Side-chain changes in a minibinder against Shewanella peptidase S16

The binder covered a surface of Shewanella peptidase S16 where strands and loops from early in the target chain meet helices and loops from its later part. Three helices made up the 66-residue binder.

Target sequence: MNIALFPLSICILPNGYTQLRIFEPRYLRMISEAMKQQRQFAMAMANKKGSLLRYATIVTIVDFDNLEDNTLSITIKGESLVAIQETKREPDGLLVAKVSEHTAWQATPIQSNDGQEEVLKQKLVELFEQYPQHRDLYPQCQFDDISWICQRWLEVLPLTAEQKQQCIGANSHIAAQSLINQIILSE

Starting binder sequence: MEKTEEEELEEMFEELMEEFKEKFGDDEDVEDFVEELKRMYKENGNPTLLLIMMSIYLEIMLRRFR

In silico complex, binder last:
Amino acid sequence: MNIALFPLSICILPNGYTQLRIFEPRYLRMISEAMKQQRQFAMAMANKKGSLLRYATIVTIVDFDNLEDNTLSITIKGESLVAIQETKREPDGLLVAKVSEHTAWQATPIQSNDGQEEVLKQKLVELFEQYPQHRDLYPQCQFDDISWICQRWLEVLPLTAEQKQQCIGANSHIAAQSLINQIILSE
Amino acid sequence: MEKTEEEELEEMFEELMEEFKEKFGDDEDVEDFVEELKRMYKENGNPTLLLIMMSIYLEIMLRRFR
């Protein structure tokens, strides 16, 4: 499966939403091709040195707006995780990758007797209420799903790209939840 | 008088750095974090997402220095 890559420091995971501004010609071309259903693309993560990290998220464009000076604003939704295997550059420098599917975390109901899960939920609800521009990107929130909650925390936490990638590489939310607990619950 | 979103964000970064210097002095980890956020914004970052990250980081740092 060959897809275009958009490498940034920003983390987006399945069922996450974010906005981006696109102004580089190679990425404007990539977005145009994606809107014409001629190719898919994934958001990849790069570290401070610009090195591409292992996991990326295939995304779809759910909204867009033409801005001034050939700048495009897009809203994207994370669809699925992939692992990057081989990369090539097209003539304008756009990365294209061979990818394989990577297992997503399963939806997992919050346990009513787990006080830590309830605090993570409540603080995320409060965060979304404080930032309506972010909340309003979401058609529906999954606040009863601890896996969804951990993904939303991982997207916003001030962690390194490498730390986020380590959590993403796991087969469940458990490692991410442990790290989130240490940061959010003031342990 | 209209400010661009970028100009508003830069003013917020400058105000945040001044507040950090008053409360924590010159901390290299704090300076590195703010510079990383500026880089992320210039590389097609979402300004709202970056404000959220700043808010969480500030809360973490305030807890450590109490």
């Amino acid at each position: 499966m060959n897809i275009a890559l958009f490498p940034l420091s920003i983390c987006i995971l399945p069922n996450g939403y974010t906005q981006l501004r696109i102004f580089e010609p190679r990425y404007l071309r990539m977005i145009s091709e994606a809107m014409k259903q001629q190719r898919q693309f994934a958001m990849a993560m790069a570290n401070k040195k610009g090195s591409l990290l292992r996991y990326a998220t295939i995304v779809t464009i759910v909204d867009f707006d033409n801005l001034e000076d050939n700048t495009l604003s897009i809203t994207i939704k994370g669809e699925s995780l992939v692992a990057i295997q081989e990369t090539k550059r097209e003539p304008d420098g756009l990365l294209v990758a061979k990818v394989s599917e990577h297992t997503a975390w399963q939806a997992t109901p919050i346990q009513s007797n787990d006080g830590q899960e309830e605090v993570l939920k409540q603080k995320l609800v409060e965060l979304f209420e404080q930032y309506p521009q972010h909340r309003d990107l979401y058609p529906q929130c999954q606040f009863d799903d601890i896996s969804w909650i951990c993904q939303r925390w991982l997207e916003v936490l001030p962690l390194t790209a490498e730390q986020k990638q380590q959590c993403i590489g796991a087969n469940s939310h458990i490692a991410a939840q442990s790290l989130i607990n240490q940061i959010i619950l003031s342990e | 008088m209209e400010k661009t979103e970028e100009e508003e964000l830069e003013e917020m970064f400058e105000e945040l750095m001044e507040e950090f210097k008053e409360k924590f002095g010159d901390d290299e980890d704090v300076e590195d974090f703010v510079e990383e956020l500026k880089r992320m914004y210039k590389e097609n970052g979402n300004p709202t997402l970056l404000l959220i990250m700043m808010s969480i980081y500030l809360e973490i740092m305030l807890r450590r220095f109490r």

All structures and outcomes came from computation rather than measurement, and real binding may differ. Each step modified the best design so far, initially the starting binder.

Step 1 was M40→K/L49→A. M40, in binder helix 2, touched target S9 and I10, and L49, in helix 3, touched target I10 and V156. As a result of these changes, much predicted affinity was lost. K40 kept only S9, and A49 made no steady contact, suggesting that a nonpolar patch had been uncovered.

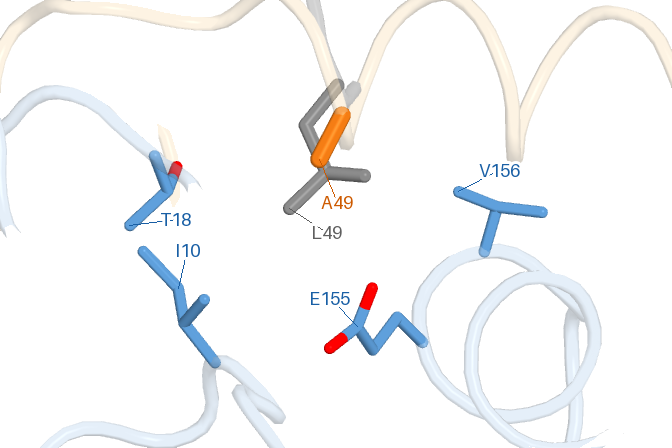
L49→A near target I10, T18, E155 and V156, with the old side chain gray, the new one orange and target residues blue. Here and below, any dashes link polar atoms that lie close in one sampled model; a bond that most other predictions lack is treated as absent in the text.

Step 2 was I52→F/Y57→K/R63→K, all in helix 3. I52 lay among target L127, Y131, H134 and V156, Y57 met target P158, and R63 hydrogen-bonded to the target's I183 backbone. Incorporating these changes sharply reduced predicted affinity. F52 additionally reached target F128 and K57 still met P158, but K63 lay near target K123. Crowding by the ring or repulsion between the lysines may have contributed.

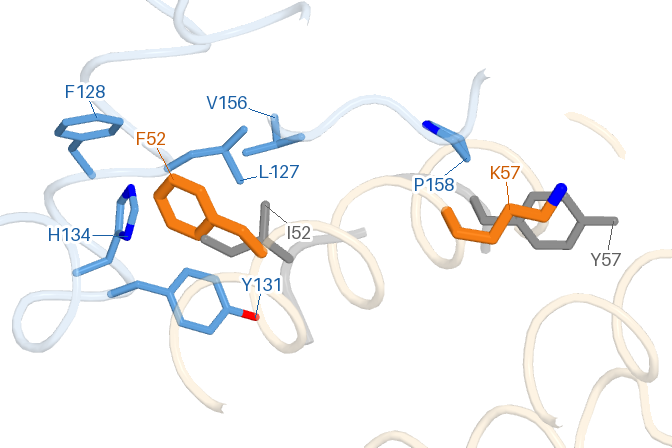
I52→F/Y57→K with target L127, F128, Y131, H134, V156 and P158.

Step 3 was G45→P/L49→V/R63→E. G45, in the loop before helix 3, had no steady contact, while L49 and R63 retained their original partners. Judged against the best design so far, the modelled hold was neither firmer nor looser, and the variant was not kept. P45 met target R21, while V49 and E63 only grazed the target. The new contact may have offset those lost.

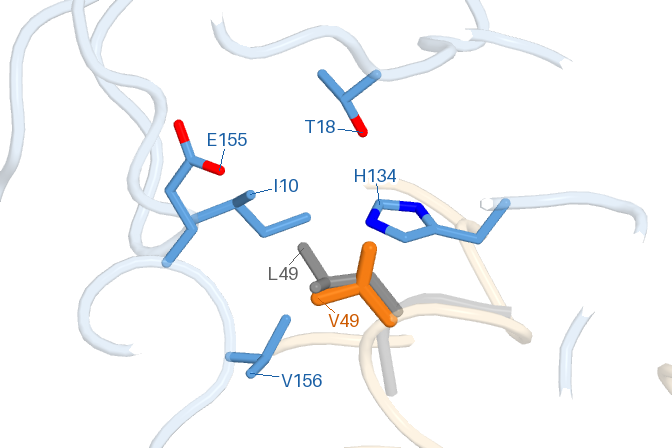
L49→V with target I10, T18, H134, E155 and V156.

Step 4 was R39→K/K42→R/N46→K. R39 and K42, in helix 2, brushed target K48 and F23 respectively, and loop residue N46 touched target Q19 and hydrogen-bonded to target T18. Predicted affinity fell steeply as a result. The variant could not be placed reliably, so losing the asparagine's hydrogen bond was only a possible cause.

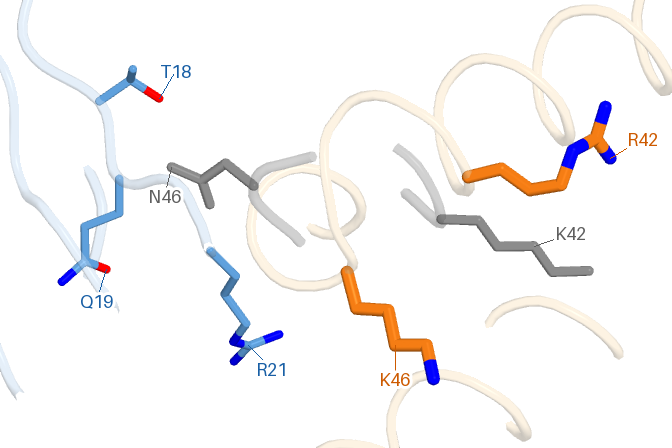
N46→K/K42→R, laid onto the earlier design's pose, with target T18, Q19 and R21.

Step 5 was E43→F/N44→F. E43, at the end of helix 2, touched target L8, and loop residue N44 skimmed target L8, I10, L20 and R21. Incorporating the pair boosted predicted affinity, and this became the best design so far. F43 rested against target L8 and F23, and F44 against L8, I10 and L20. Binder residues 43 to 46 also formed backbone hydrogen bonds with target R21 and Q19. The rings probably covered this nonpolar patch better than polar side chains had, settling the loop against the target strand.

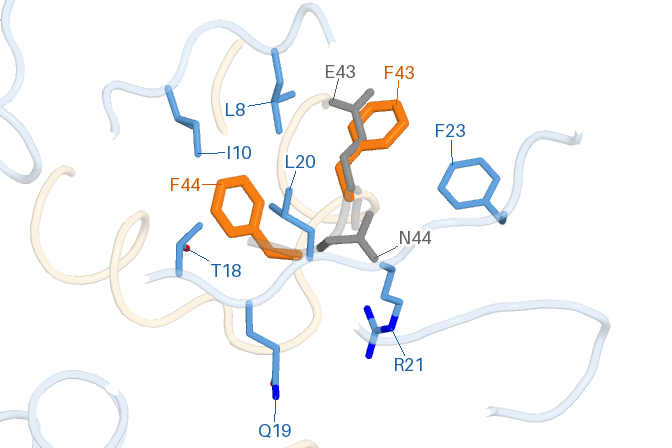
N44→F/E43→F, with the old binder laid onto the new pose, near target L8, I10, T18, Q19, L20, R21 and F23.

Step 6 was E6→W/G45→A/T48→I. E6, in helix 1, formed a salt bridge with target R21, G45 shared a backbone hydrogen bond with target Q19, and T48, in helix 3, touched target Y131 and H134. The modelled hold was firmer than that of the best design so far, which this variant replaced. W6 gave up the salt bridge, but A45 kept the backbone bond and nestled against target Q19, L20 and S73, while I48 added target Q133. Extra nonpolar contact plausibly explained the gain, though no change was tested alone.

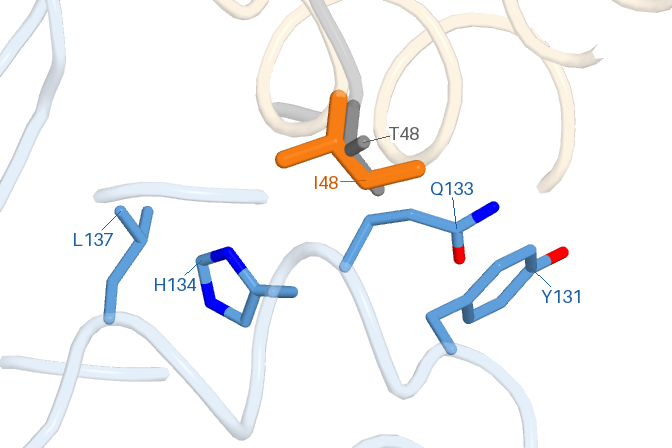
T48→I with target Y131, Q133, H134 and L137.

Step 7 was M53→K/I56→V, in helix 3. M53 touched target V156 and P158, and I56 spanned target V156, L157 and P158. As a result, predicted affinity was lost. K53 kept V156 but approached the like charge of target K164, and V56 traded its partners for target L127. Repulsion and thinner packing were both plausible causes.

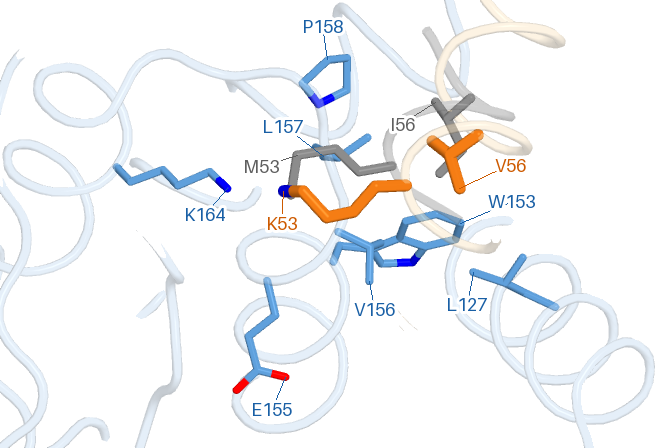
M53→K/I56→V with target L127, W153, E155, V156, L157, P158 and K164.

Step 8 was F43→Y/L51→A. F43 lay against target L8 and F23, while L51, in helix 3, had no steady target contact. Incorporating these changes greatly reduced predicted affinity. Y43 kept those partners, reached target F6 and hydrogen-bonded to target E24, and A51 stayed clear of the target. Binder N46 lost a bond to the target's Q133 backbone, but the contacts did not explain so large a decline.

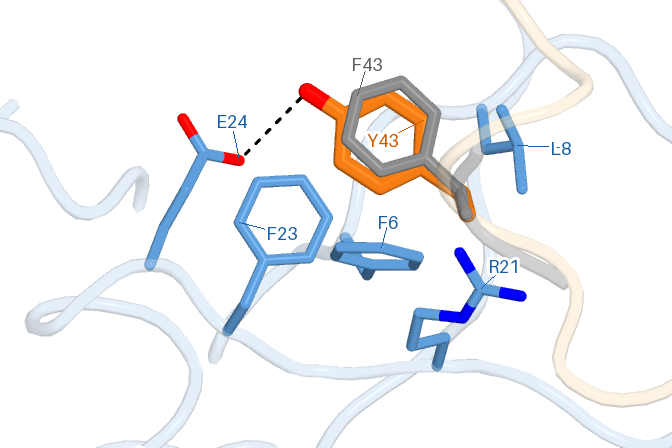
F43→Y with target F6, L8, R21, F23 and E24.

Step 9 was L49→F/M53→K. L49 touched target I10, E155 and V156, and M53 covered target V156 and P158. Against the best design so far, the modelled hold was far looser. F49 added target H134, K53 again neared target K164, and binder M40 and F44 left target L8. The larger ring may have shifted the binder, compounding charge repulsion.

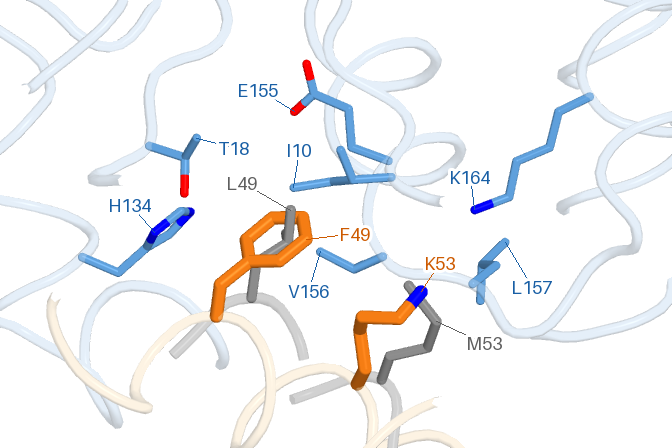
L49→F/M53→K with target I10, T18, H134, E155, V156, L157 and K164.

Step 10 was F44→M/A45→G/R63→L. F44 covered target L8, I10 and L20, A45 adjoined target Q19, L20 and S73, and R63 now only brushed target S186 and E187. These changes resulted in a loss of predicted affinity. M44 retained only I10, G45 kept only its backbone bond, and L63 had no steady partner. Reduced packing by the loop was the likeliest reason.

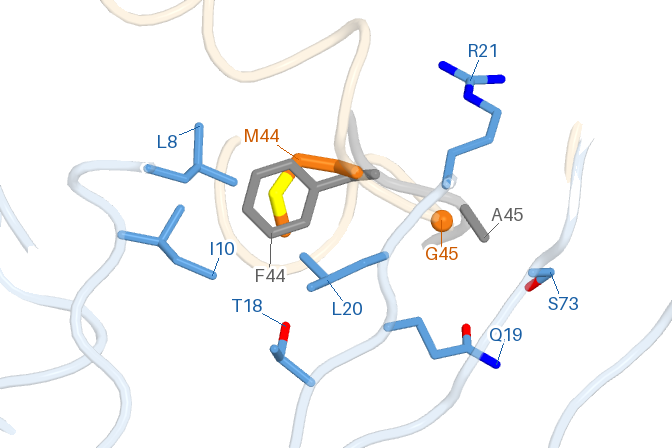
F44→M/A45→G with target L8, I10, T18, Q19, L20, R21 and S73.

Step 11 was E31→R/M53→K/R63→K. E31, in helix 2, lacked steady target contact, M53 met target V156 and P158, and R63 skimmed target S186 and E187. Incorporating the set reduced predicted affinity. Contacts at binder positions 31 and 63 were unchanged, pointing toward K53, whose new hydrogen bond to the target's E155 backbone apparently did not offset losing P158 and approaching K164.

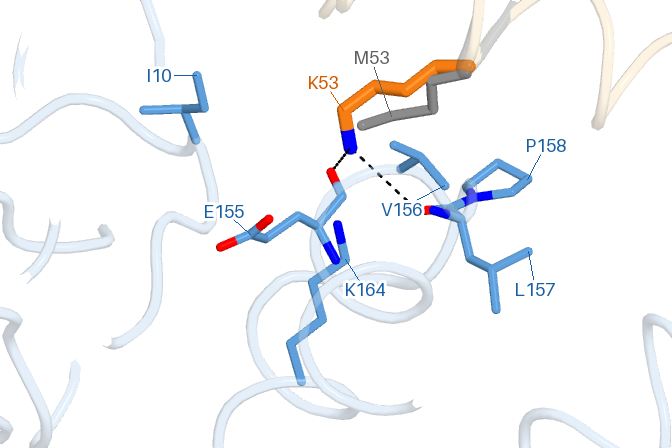
M53→K with target I10, E155, V156, L157, P158 and K164.

Step 12 was L9→F/I52→S/Y57→F. L9, in helix 1, touched target Q133, I52 sat among target L127, Y131, H134 and V156, and Y57 met target P158. The predicted hold was much looser than that of the best design so far. No dependable binding arrangement emerged, although a small, polar serine would be expected to fill the isoleucine's largely nonpolar site poorly.

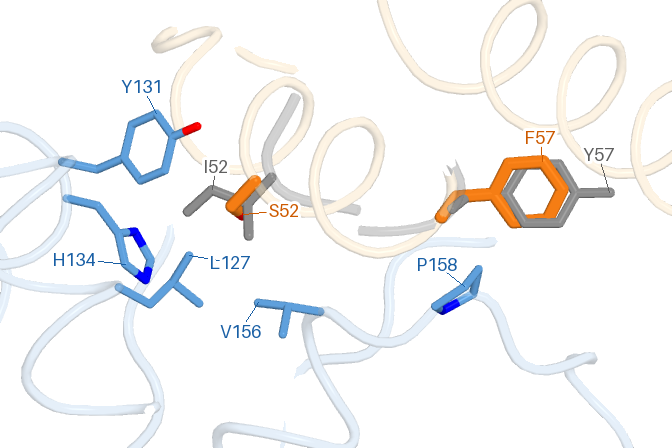
I52→S/Y57→F with target L127, Y131, H134, V156 and P158.

Step 13 was A45→Q/I48→Q/L49→Y. A45 adjoined target Q19, L20 and S73, I48 met target Y131, Q133 and H134, and L49 met target I10, E155 and V156. Predicted affinity declined as a result. Q48 hydrogen-bonded to the target backbone at Q133 and H134, and Y49 at E155, but Q45 lost its backbone bond to Q19. The larger glutamine may have unseated the loop.

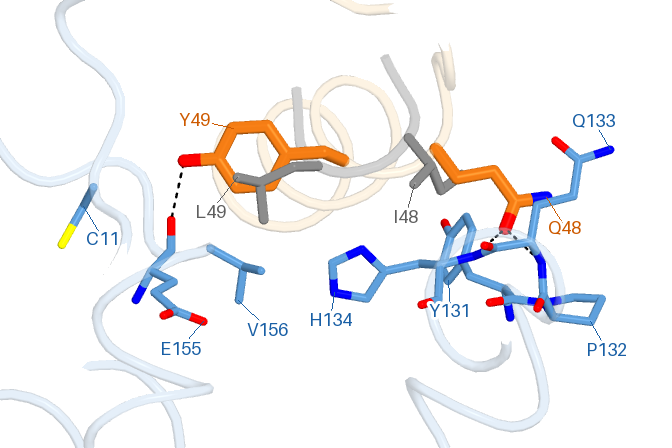
L49→Y/I48→Q with target C11, Y131, P132, Q133, H134, E155 and V156.

Step 14 was I48→A/I52→V/M53→K. Both isoleucines touched target Y131 and H134, and I52 and M53 shared target V156. Incorporating these changes cut predicted affinity severely. A48 lost Y131, V52 kept its partners with less bulk, and K53 once more lay near target K164. Sparser packing along helix 3 probably added to the repulsion.

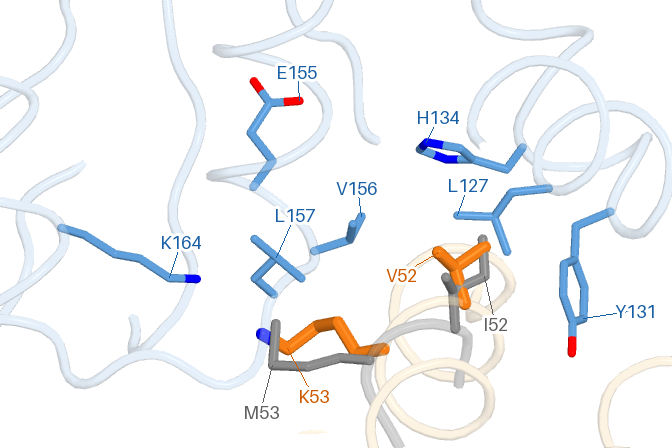
I52→V/M53→K with target L127, Y131, H134, E155, V156, L157 and K164.

Step 15 was F44→Q/I56→R. F44 covered target L8, I10 and L20, and I56 covered target V156, L157 and P158. Relative to the best design so far, the modelled hold was far looser. Q44 moved to target R21 and F23, R56 lost V156, and binder F43 and A45 lost their backbone bonds. Polar side chains seemed ill suited to these nonpolar patches.

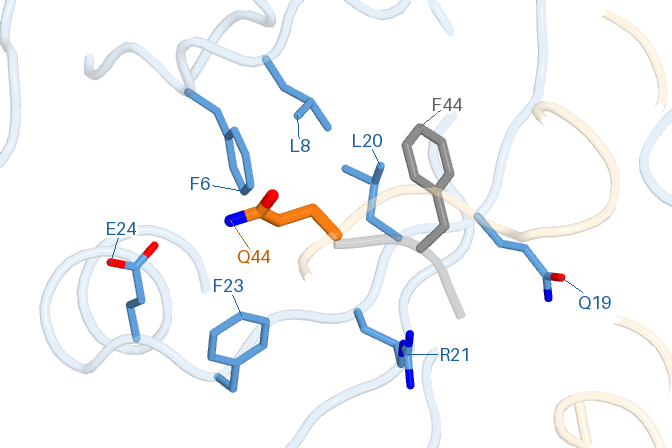
F44→Q with target F6, L8, Q19, L20, R21, F23 and E24.

Step 16 was Y41→L/I52→L/I56→K. Y41, in helix 2, had no steady target contact, while I52 and I56 both touched target V156 among their other partners. As a result of these changes, predicted affinity dropped sharply. L41 remained off the target and L52 kept the isoleucine's contacts, but K56 lost V156. Placing a charge on this nonpolar surface was the most evident liability.

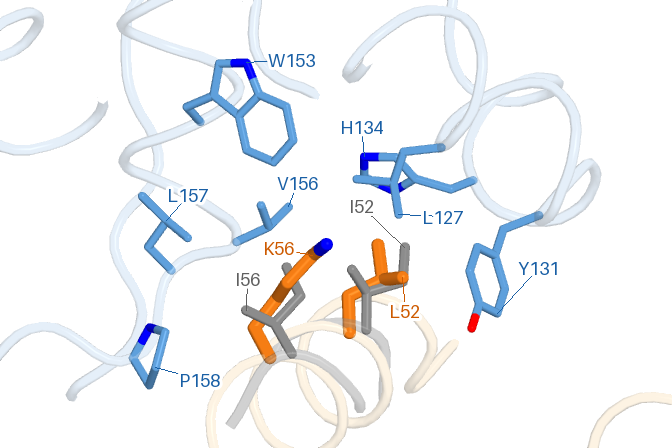
I52→L/I56→K with target L127, Y131, H134, W153, V156, L157 and P158.

The best design overall came from step 6 and carried E6→W/E43→F/N44→F/G45→A/T48→I. It was predicted to bind far better than the start, with a confidently modelled interface.

Final binder sequence: MEKTEWEELEEMFEELMEEFKEKFGDDEDVEDFVEELKRMYKFFANPILLLIMMSIYLEIMLRRFR

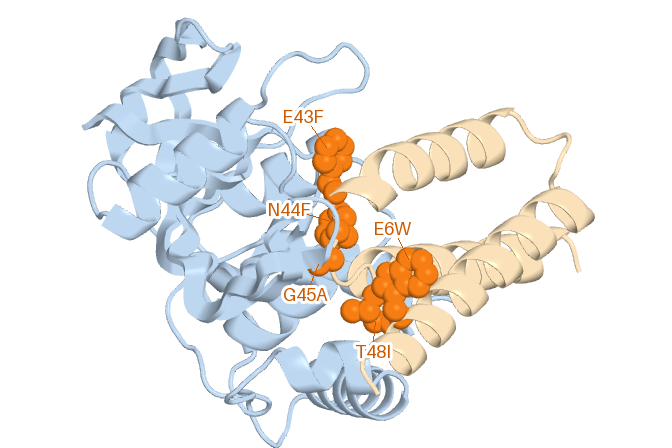
The final complex, with the target pale blue, the binder pale orange and side chains that differ from the start as orange spheres.

The predictions favored two mostly nonpolar anchors. In the first, binder F43 and F44 covered target L8, I10, L20 and F23, while a small A45 and the polar N46 lay along the target strand, bonding to Q19. In the second, helix 3 presented aliphatic side chains: I48 and I52 toward target Y131 and H134, L49 toward target I10 and V156, and M53 and I56 toward target V156 to P158.

The predictions argued against lysine at binder position 53, near target K164, positive charge or a shorter side chain at 56, glutamine or methionine at 44, and rings at 49. Every variant replacing I52 also fared worse, and added hydrogen bonds did not guarantee a predicted gain. Because changes always came in groups, these preferences remained inferences for any single position.